The target is a ferrous iron transporter FeoA-like domain-containing protein from Methanocorpusculum.

Target sequence: MQNASVRLCDIPAGRSASVLGFIDGTNFGFRSRLLELGLTRGCRVRVTGCAPLGDPMMISVRGCQLAIRKDDAADICVAAV

Starting nanobody, numbered sequentially along the chain: EVQLVESGGGLVQAGDSLRLSCTASGRTSSIAAMAWFRQAPGKEREFVSVIFLDSGLTDYADSVRGRFSISADSAKNTVYLQMNSLKPEDTAVYYCAVILRGSGYIINRPEGYDHWGQGTQVTVSS

Co-folded model of the target and the binder:
């Protein structure tokens, strides 16, 4: 399918993206927790900050503030908004 | 297992400052972040601030941003909350909490935290 999509780890702080899905082989526990919070296809996420070296990164999803590792954010396919 | 001890609570007047501290002991090498929550009577425990020990990354609830400042002495596994310009609505029991290292963290909800202190009372009179 189309390769124009980016990964959540590539979205700069202050910007938003829409979730397209998760790639195969993702961390089951973390993925399940995010899905329970509504991080599903079409969900808007905003990158709210990151450490100086970019890890971890901070995101906002449906009122929840999350900190995730860049490696985990790389498993989330998004469309830039 | 991690144990957390808060200190620094008390009775102050509106406009005053207060500094809370929380020291972690036990298996502290696994701690990723330390945070403060607060609970006013009849209300849910709410997020105040968090600091990630390795990176220094911080975040604040909107209601305290600009007035409260979180800092840490990671060598002592101690987190501090400097509370300036206190208001009566800041009256609450303040809880220290920690998140252990993992793949991802939920920061602004109590469900994201692995260990909790017993709390210290802060009362702000007008």
């Amino acid at each position: 399918m189309q390769n124009a999509s980016v990964r959540l780890c590539d979205i700069p702080a202050g910007r938003s993206a829409s979730v397209l899905g998760f790639i195969d082989g993702t961390n089951f526990g973390f993925r399940s927790r995010l899905l329970e919070l509504g991080l599903t296809r079409g969900c808007r996420v905003r990158v709210t900050g990151c450490a100086p070296l970019g890890d971890p990164m901070m995101i906002s999803v449906r009122g929840c503030q999350l900190a995730i590792r860049k490696d985990d954010a790389a498993d989330i396919c998004v469309a830039a908004v | 297992e991690v144990q957390l001890v808060e200190s620094g609570g008390g009775l102050v007047q509106a406009g005053d400052s207060l500094r809370l501290s929380c020291t972690a002991s036990g298996r502290t090498s696994s701690i990723a972040a330390m945070a403060w929550f607060r609970q006013a009577p009849g209300k849910e425990r709410e997020f105040v601030s968090v600091i990630f020990l390795d990176s220094g990354l911080t975040d604040y609830a909107d209601s305290v941003r600009g007035r409260f400042s979180i800092s840490a002495d990671s060598a002592k596994n101690t987190v501090y909350l400097q509370m300036n310009s206190l208001k009566p609505e800041d009256t609450a029991v303040y809880y220290c909490a920690v998140i252990l290292r993992g793949s991802g963290y939920i920061i602004n909800r109590p469900e994201g935290y692995d260990h909790w202190g017993q709390g210290t009372q802060v009362t702000v009179s007008s």

Every structure and change in binding described here is a computer prediction, not an experimental observation.

Q: What verdict would you give aspartate in place of the binder's Arg109 for binding the target?

A: Neutral; predicted binding is about flat. The mutation turns a positive charge in CDR3 into a negative one. Neither version can be placed reliably on the target, so there are no contacts to compare. The starting design remains the parent, the best design so far, against which the next mutant is judged.

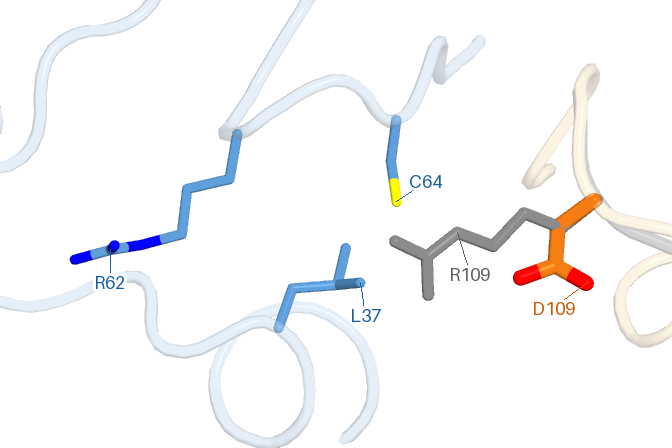
Aspartate in place of Arg109, near target Leu37, Arg62 and Cys64, with the old side chain gray, the new one orange and target residues blue. Dashes in these pictures mark polar contacts in a single prediction; the text counts only contacts that most of the models share.

Q: In short, what is the expected effect of isoleucine in place of the binder's Tyr105?

A: It is expected to diminish binding. This CDR3 position gives up an aromatic ring and its hydroxyl for a smaller, branched hydrocarbon. The binder's position on the target is uncertain both before and after, so the loss cannot be traced to a contact. Tyr105 stays.

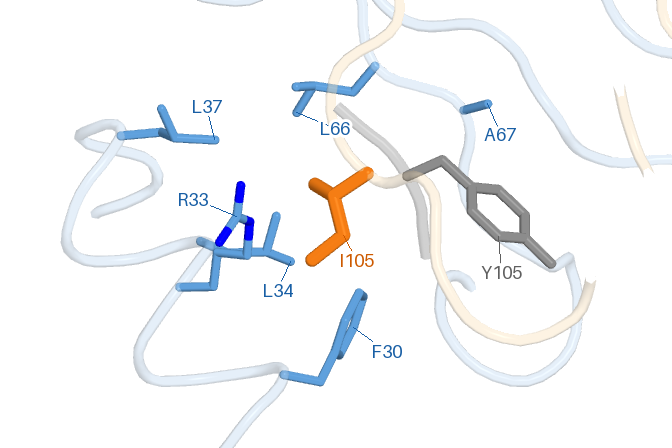
Isoleucine in place of Tyr105, with target Phe30, Arg33, Leu34, Leu37, Leu66 and Ala67.

Q: Is binding better with leucine in place of the binder's Ser103 and phenylalanine in place of its Ile107, or not?

A: No, it is predicted to be worse. Both mutations add hydrophobic bulk to CDR3, yet the mutant still finds no dependable orientation on the target. Because they come together, neither can be singled out, and both are dropped.

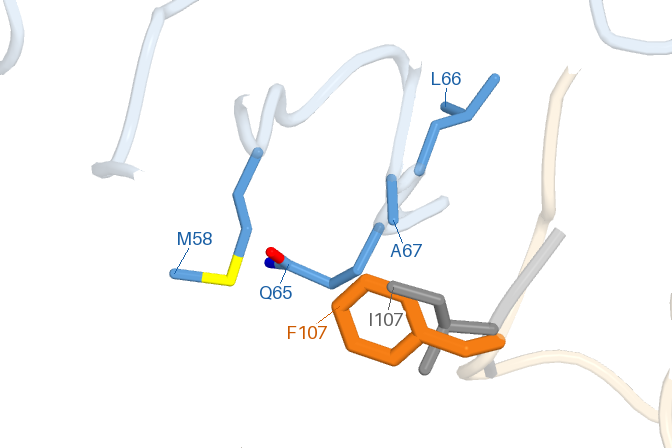
Phenylalanine in place of Ile107, with target Met58, Gln65, Leu66 and Ala67.

Q: Would the binder bind better or worse with valine in place of Tyr105?

A: Worse, according to the prediction. Like isoleucine, valine branches close to the backbone and has no ring. The two results suggest that this position dislikes small branched side chains, though there is no trustworthy complex to show why. The parent is unchanged.

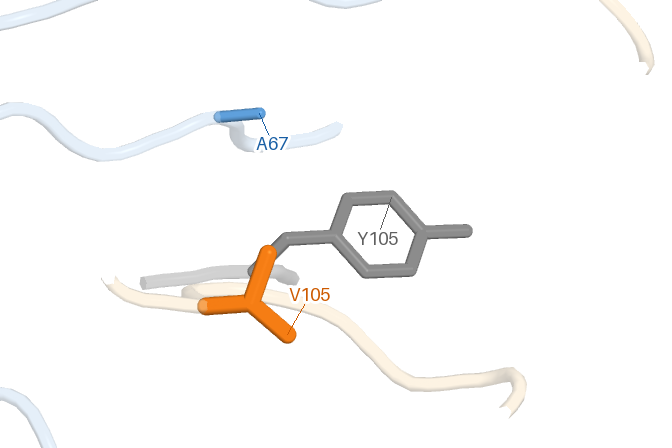
Valine in place of Tyr105, with target Ala67.

Q: How would you judge glutamate in place of the binder's Ser103 together with leucine in place of its Asn108?

A: Unfavourable; computed binding goes down. CDR3 gains a negative charge at one position and loses a hydrogen-bonding amide at the other. The docking remains unresolved, and either mutation could be responsible. Neither is kept.

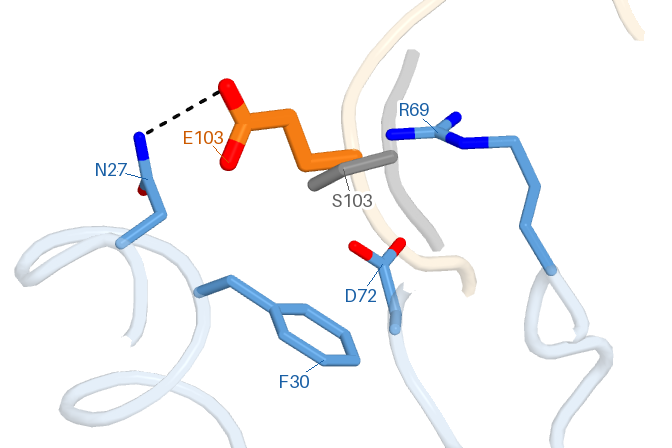
Glutamate in place of Ser103, with target Asn27, Phe30, Arg69 and Asp72.

Q: What is methionine in place of the binder's Gly104 expected to do to binding?

A: It is expected to enhance binding greatly, and the binder now takes up a well-defined position on the target. Glycine offers no side chain at this point in CDR3. Methionine rests against the target's helical Arg33, Leu34 and Leu37 and against Ile68 on a strand.

A long, flexible, nonpolar side chain suits this mostly hydrophobic patch between helix and strand, and it probably supplies an anchor the loop lacked. Replacing glycine may also make the backbone less mobile. This mutant becomes the parent.

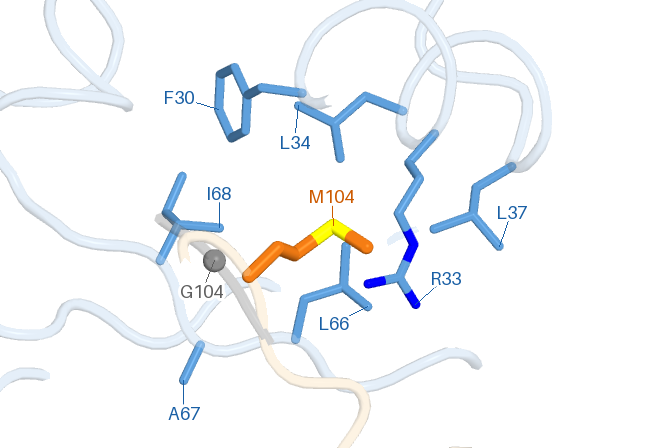
Methionine in place of Gly104, with target Phe30, Arg33, Leu34, Leu37, Leu66, Ala67 and Ile68.

Q: Does binding improve with leucine in place of the binder's Phe52 and asparagine in place of its Leu57?

A: No, the prediction is far worse. In the parent, these CDR2 residues cover a largely nonpolar surface of the target: Phe52 lies against Pro56 and Ala67, and Leu57 against Cys50, Ala51, Pro56 and Met58. In the mutant, Leu52 meets the target's Met58 instead, and Asn57 keeps only Ala51.

The binder's Ile107, in CDR3, also loses its packing against target Met58, Leu66 and Ala67. A smaller side chain and a more polar one seem to loosen a hydrophobic cluster shared by the two loops, though their separate effects are unknown. Both are discarded.

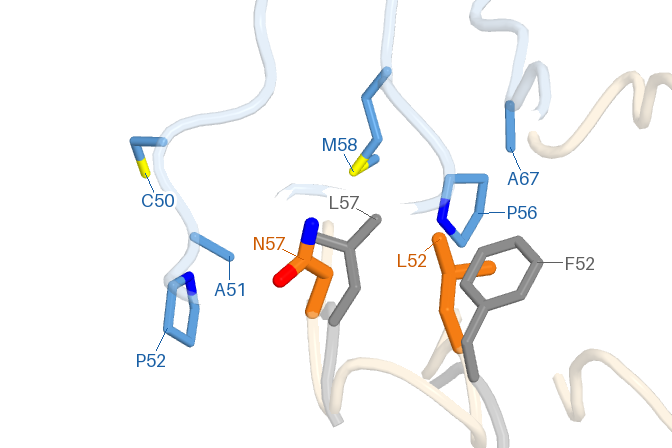
Asparagine in place of Leu57 and leucine in place of Phe52, with target Cys50, Ala51, Pro52, Pro56, Met58 and Ala67.

Q: Would binding be stronger or weaker with glutamate in place of the binder's Ser55?

A: Much stronger, by prediction. The serine, in CDR2, only grazes the target's loop residues Ala51, Pro52, Asp55 and Pro56. The longer glutamate lies against target Pro56 and forms a salt bridge with target Arg69.

The binder's Leu57 gives up its own contact with that proline, but the charge pairing appears to more than compensate. Glu55 joins Met104 in the parent.

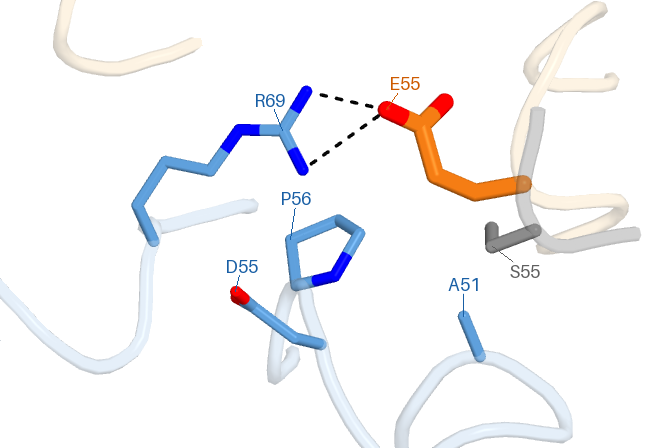
Glutamate in place of Ser55, with target Ala51, Asp55, Pro56 and Arg69.

Q: What is your verdict on tryptophan in place of the binder's Tyr105?

A: Strongly unfavourable; modelled binding falls a long way. The tyrosine rests on target Ala67 and makes a backbone-to-backbone hydrogen bond with it. Tryptophan keeps both interactions and also reaches target Pro56 and Arg69. New hydrogen bonds link the binder's Asp59 to target Gln65, and its Ser103 to target Arg69 and Asp72, while its Ile107 comes away from target Ala67.

These mostly added contacts do not explain the drop. One possibility is that the larger ring crowds the target residues that the binder's Glu55 relies on. The parent keeps its tyrosine.

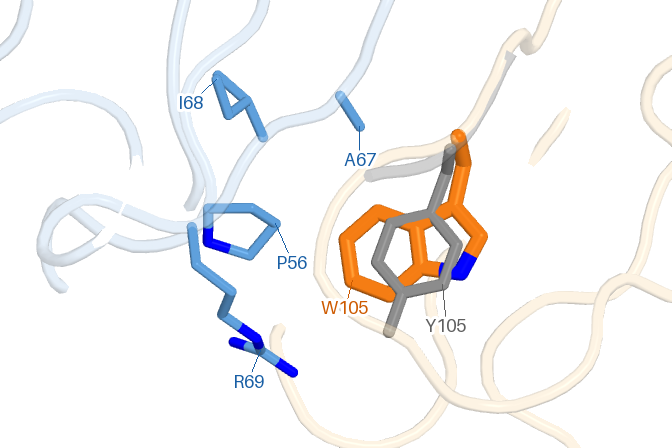
Tryptophan in place of Tyr105, with target Pro56, Ala67, Ile68 and Arg69.

Q: Briefly, what effect should methionine in place of the binder's Ile107 have?

A: It is expected to diminish binding sharply. Both side chains lie against the target's strand residues Met58, Gln65, Leu66 and Ala67, and both versions keep a backbone-to-backbone hydrogen bond with Gln65. Methionine is unbranched and more flexible, so it may fit differently among this parent's neighbouring side chains, but the contacts themselves offer no explanation. The mutant is set aside.

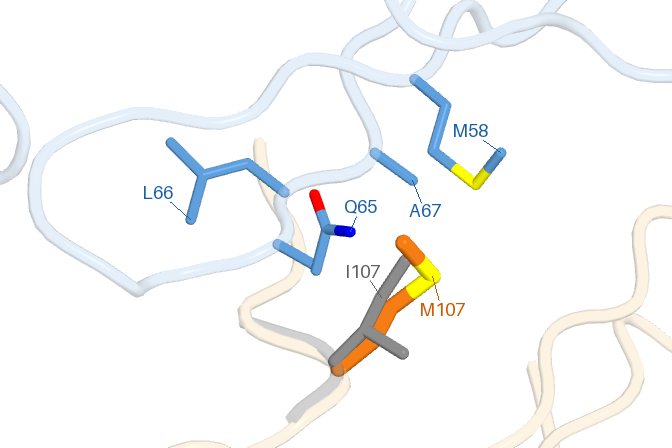
Methionine in place of Ile107, with target Met58, Gln65, Leu66 and Ala67.

Q: Is binding any better with threonine in place of the binder's Asp59?

A: No, it is computed to be worse. Either residue at this CDR2 position touches target Met58. The difference appears elsewhere: the binder's Arg101 now sits close to target Arg69, bringing like charges together. That repulsion, along with the loss of a negative charge from the binder, may account for the decline. Asp59 is retained.

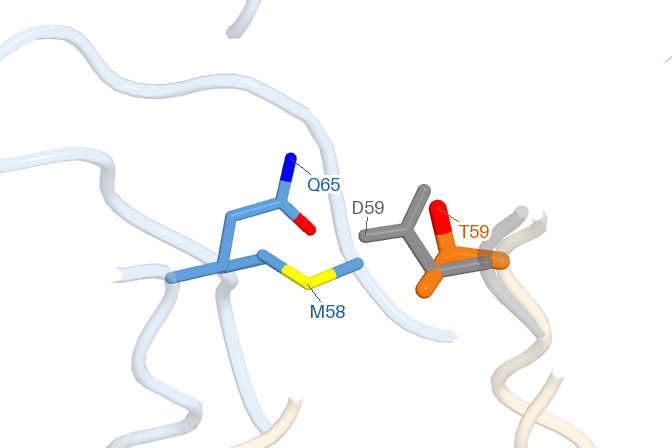
Threonine in place of Asp59, with target Met58 and Gln65.

Q: Would the binder do better or worse with tryptophan in place of Leu57?

A: Far worse, the prediction says. The parent's leucine fits against target Cys50 and Ala51, whereas with tryptophan the complex no longer has a reliable arrangement. The large, rigid ring is probably too much for this spot, even though it is hydrophobic. Leu57 stays.

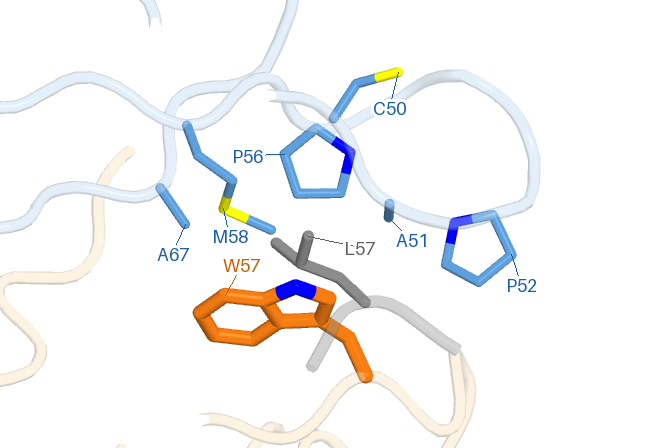
Tryptophan in place of Leu57, with target Cys50, Ala51, Pro52, Pro56, Met58 and Ala67.

Q: How would you rate leucine in place of the binder's Ile106 combined with methionine in place of its Ile107?

A: Favourable; predicted binding goes up. At position 106 of CDR3, isoleucine touches target Leu37 and Leu66. Leucine keeps Leu66 but trades Leu37 on the helix for Cys64 on the strand. Met107 has the same target partners as Ile107, including the backbone hydrogen bond with Gln65.

Met107 alone fares much worse on this same parent, so Leu106 is what turns the result around. Moving the branch point farther from the backbone may let the two neighbours settle along the strand together. Leu106 is not tried alone, so whether it needs Met107 is unknown. Both pass into the new parent.

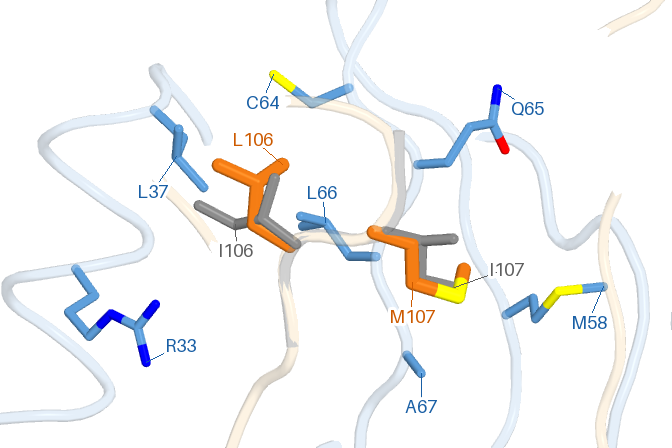
Methionine in place of Ile107 and leucine in place of Ile106, with target Arg33, Leu37, Met58, Cys64, Gln65, Leu66 and Ala67.

Q: What should be expected from serine in place of the binder's Glu55 along with glutamate in place of its Ser103?

A: The pair is expected to diminish binding. Going back to serine removes the salt bridge with target Arg69 and leaves only glancing contact with the loop around target Pro56. Ser103 rests against target Phe30, but Glu103 merely brushes target Asn27, Phe30, Ile68, Arg69 and Asp72 and forms no replacement salt bridge. The binder's Met104 also loses touch with target Phe30.

Given the earlier gain from Glu55, its removal probably contributes, although this mutant cannot separate the two effects. The parent stands.

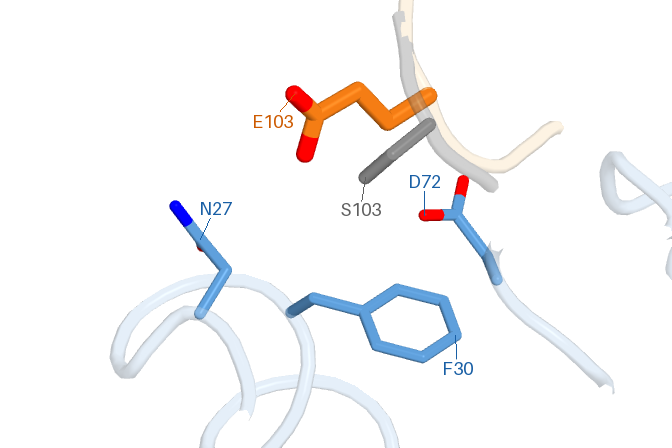
Glutamate in place of Ser103, with target Asn27, Phe30 and Asp72.

Q: With Leu106 and Met107 present, is binding better with tryptophan in place of the binder's Tyr105, or not?

A: No, it is predicted to be worse, though the drop is smaller than on the earlier parent. Tryptophan again preserves the tyrosine's packing and backbone hydrogen bond with target Ala67 while extending to target Pro56 and Arg69. The binder's Ser103 again gains hydrogen bonds to target Arg69 and Asp72. The contacts leave the loss unexplained, and they show that touching more of the target need not improve a design. Tyr105 is kept.

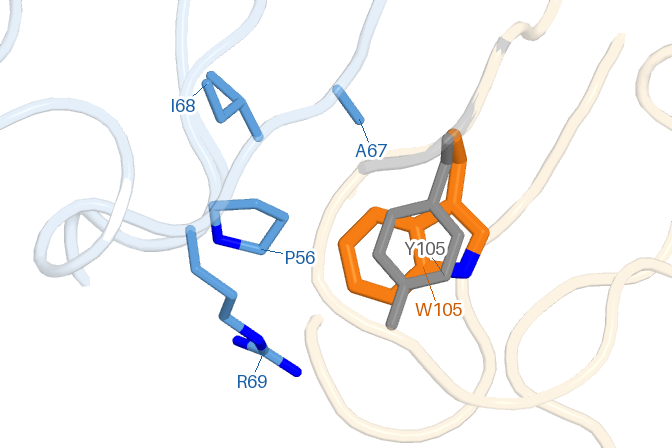
Tryptophan in place of Tyr105 on the parent carrying Leu106 and Met107, with target Pro56, Ala67, Ile68 and Arg69.

Q: Would the binder hold the target better or worse with arginine in place of Asn108?

A: Much worse, as modelled. This CDR3 asparagine hydrogen-bonds to the backbone of target Gly63 and Gln65 and sits against Cys64 and Gln65. Arginine keeps only the packing against Gln65.

The changes spread along the loop. The binder's Met104 loses its backbone hydrogen bond to target Arg33 and its contact with Ile68, and its Leu106 leaves target Cys64. Its Ser103 gains hydrogen bonds to target Arg69 and Asp72, evidently without making up the difference. The short amide seems to fasten this end of CDR3 in a way the long, charged arginine cannot. The mutation is not adopted.

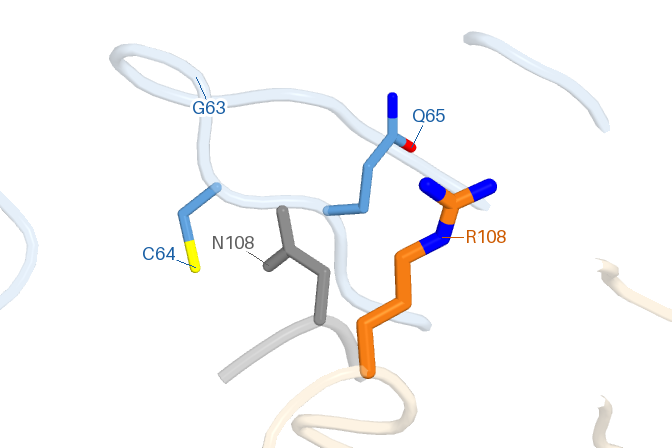
Arginine in place of Asn108, with target Gly63, Cys64 and Gln65.

Q: Which design comes out best overall?

A: The one carrying Glu55, Met104, Leu106 and Met107. It is predicted to bind far better than the starting nanobody, and its interface is modelled with confidence.

Its sequence is: EVQLVESGGGLVQAGDSLRLSCTASGRTSSIAAMAWFRQAPGKEREFVSVIFLDEGLTDYADSVRGRFSISADSAKNTVYLQMNSLKPEDTAVYYCAVILRGSMYLMNRPEGYDHWGQGTQVTVSS

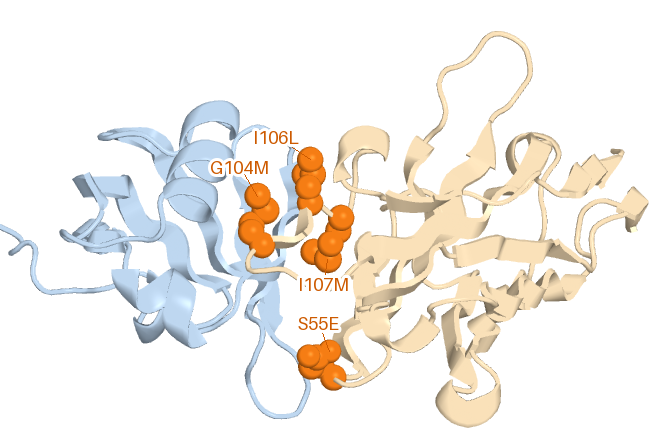
The whole final complex, with the target pale blue, the binder pale orange and the side chains that differ from the start as orange spheres.

Q: What does this target want from a binder?

A: The predictions favour a CDR3 that is anchored by a hydrophobic side chain and runs along the target's strand from Cys64 to Ile68. Methionine at binder position 104 supplies the anchor, nestling among target Phe30, Arg33, Leu34, Leu66 and Ile68, while the small Ser103 rests on Phe30. The binder's Tyr105 and Met107 pair their backbones with target Ala67 and Gln65, Leu106 covers target Cys64 and Leu66, and the amide of Asn108 bonds to the target's backbone at Gly63 and Gln65.

In CDR2, they favour glutamate at position 55 to pair with target Arg69, aspartate kept at 59, and the nonpolar Phe52 and Leu57 against target Ala67, Cys50, Ala51 and Met58.

They disfavour tryptophan at binder position 57, tryptophan or small branched residues at 105, arginine at 108, threonine at 59, and shrinking Phe52 while making position 57 polar. Neighbouring positions are best judged together, since methionine at 107 is favoured beside Leu106 and strongly disfavoured beside Ile106.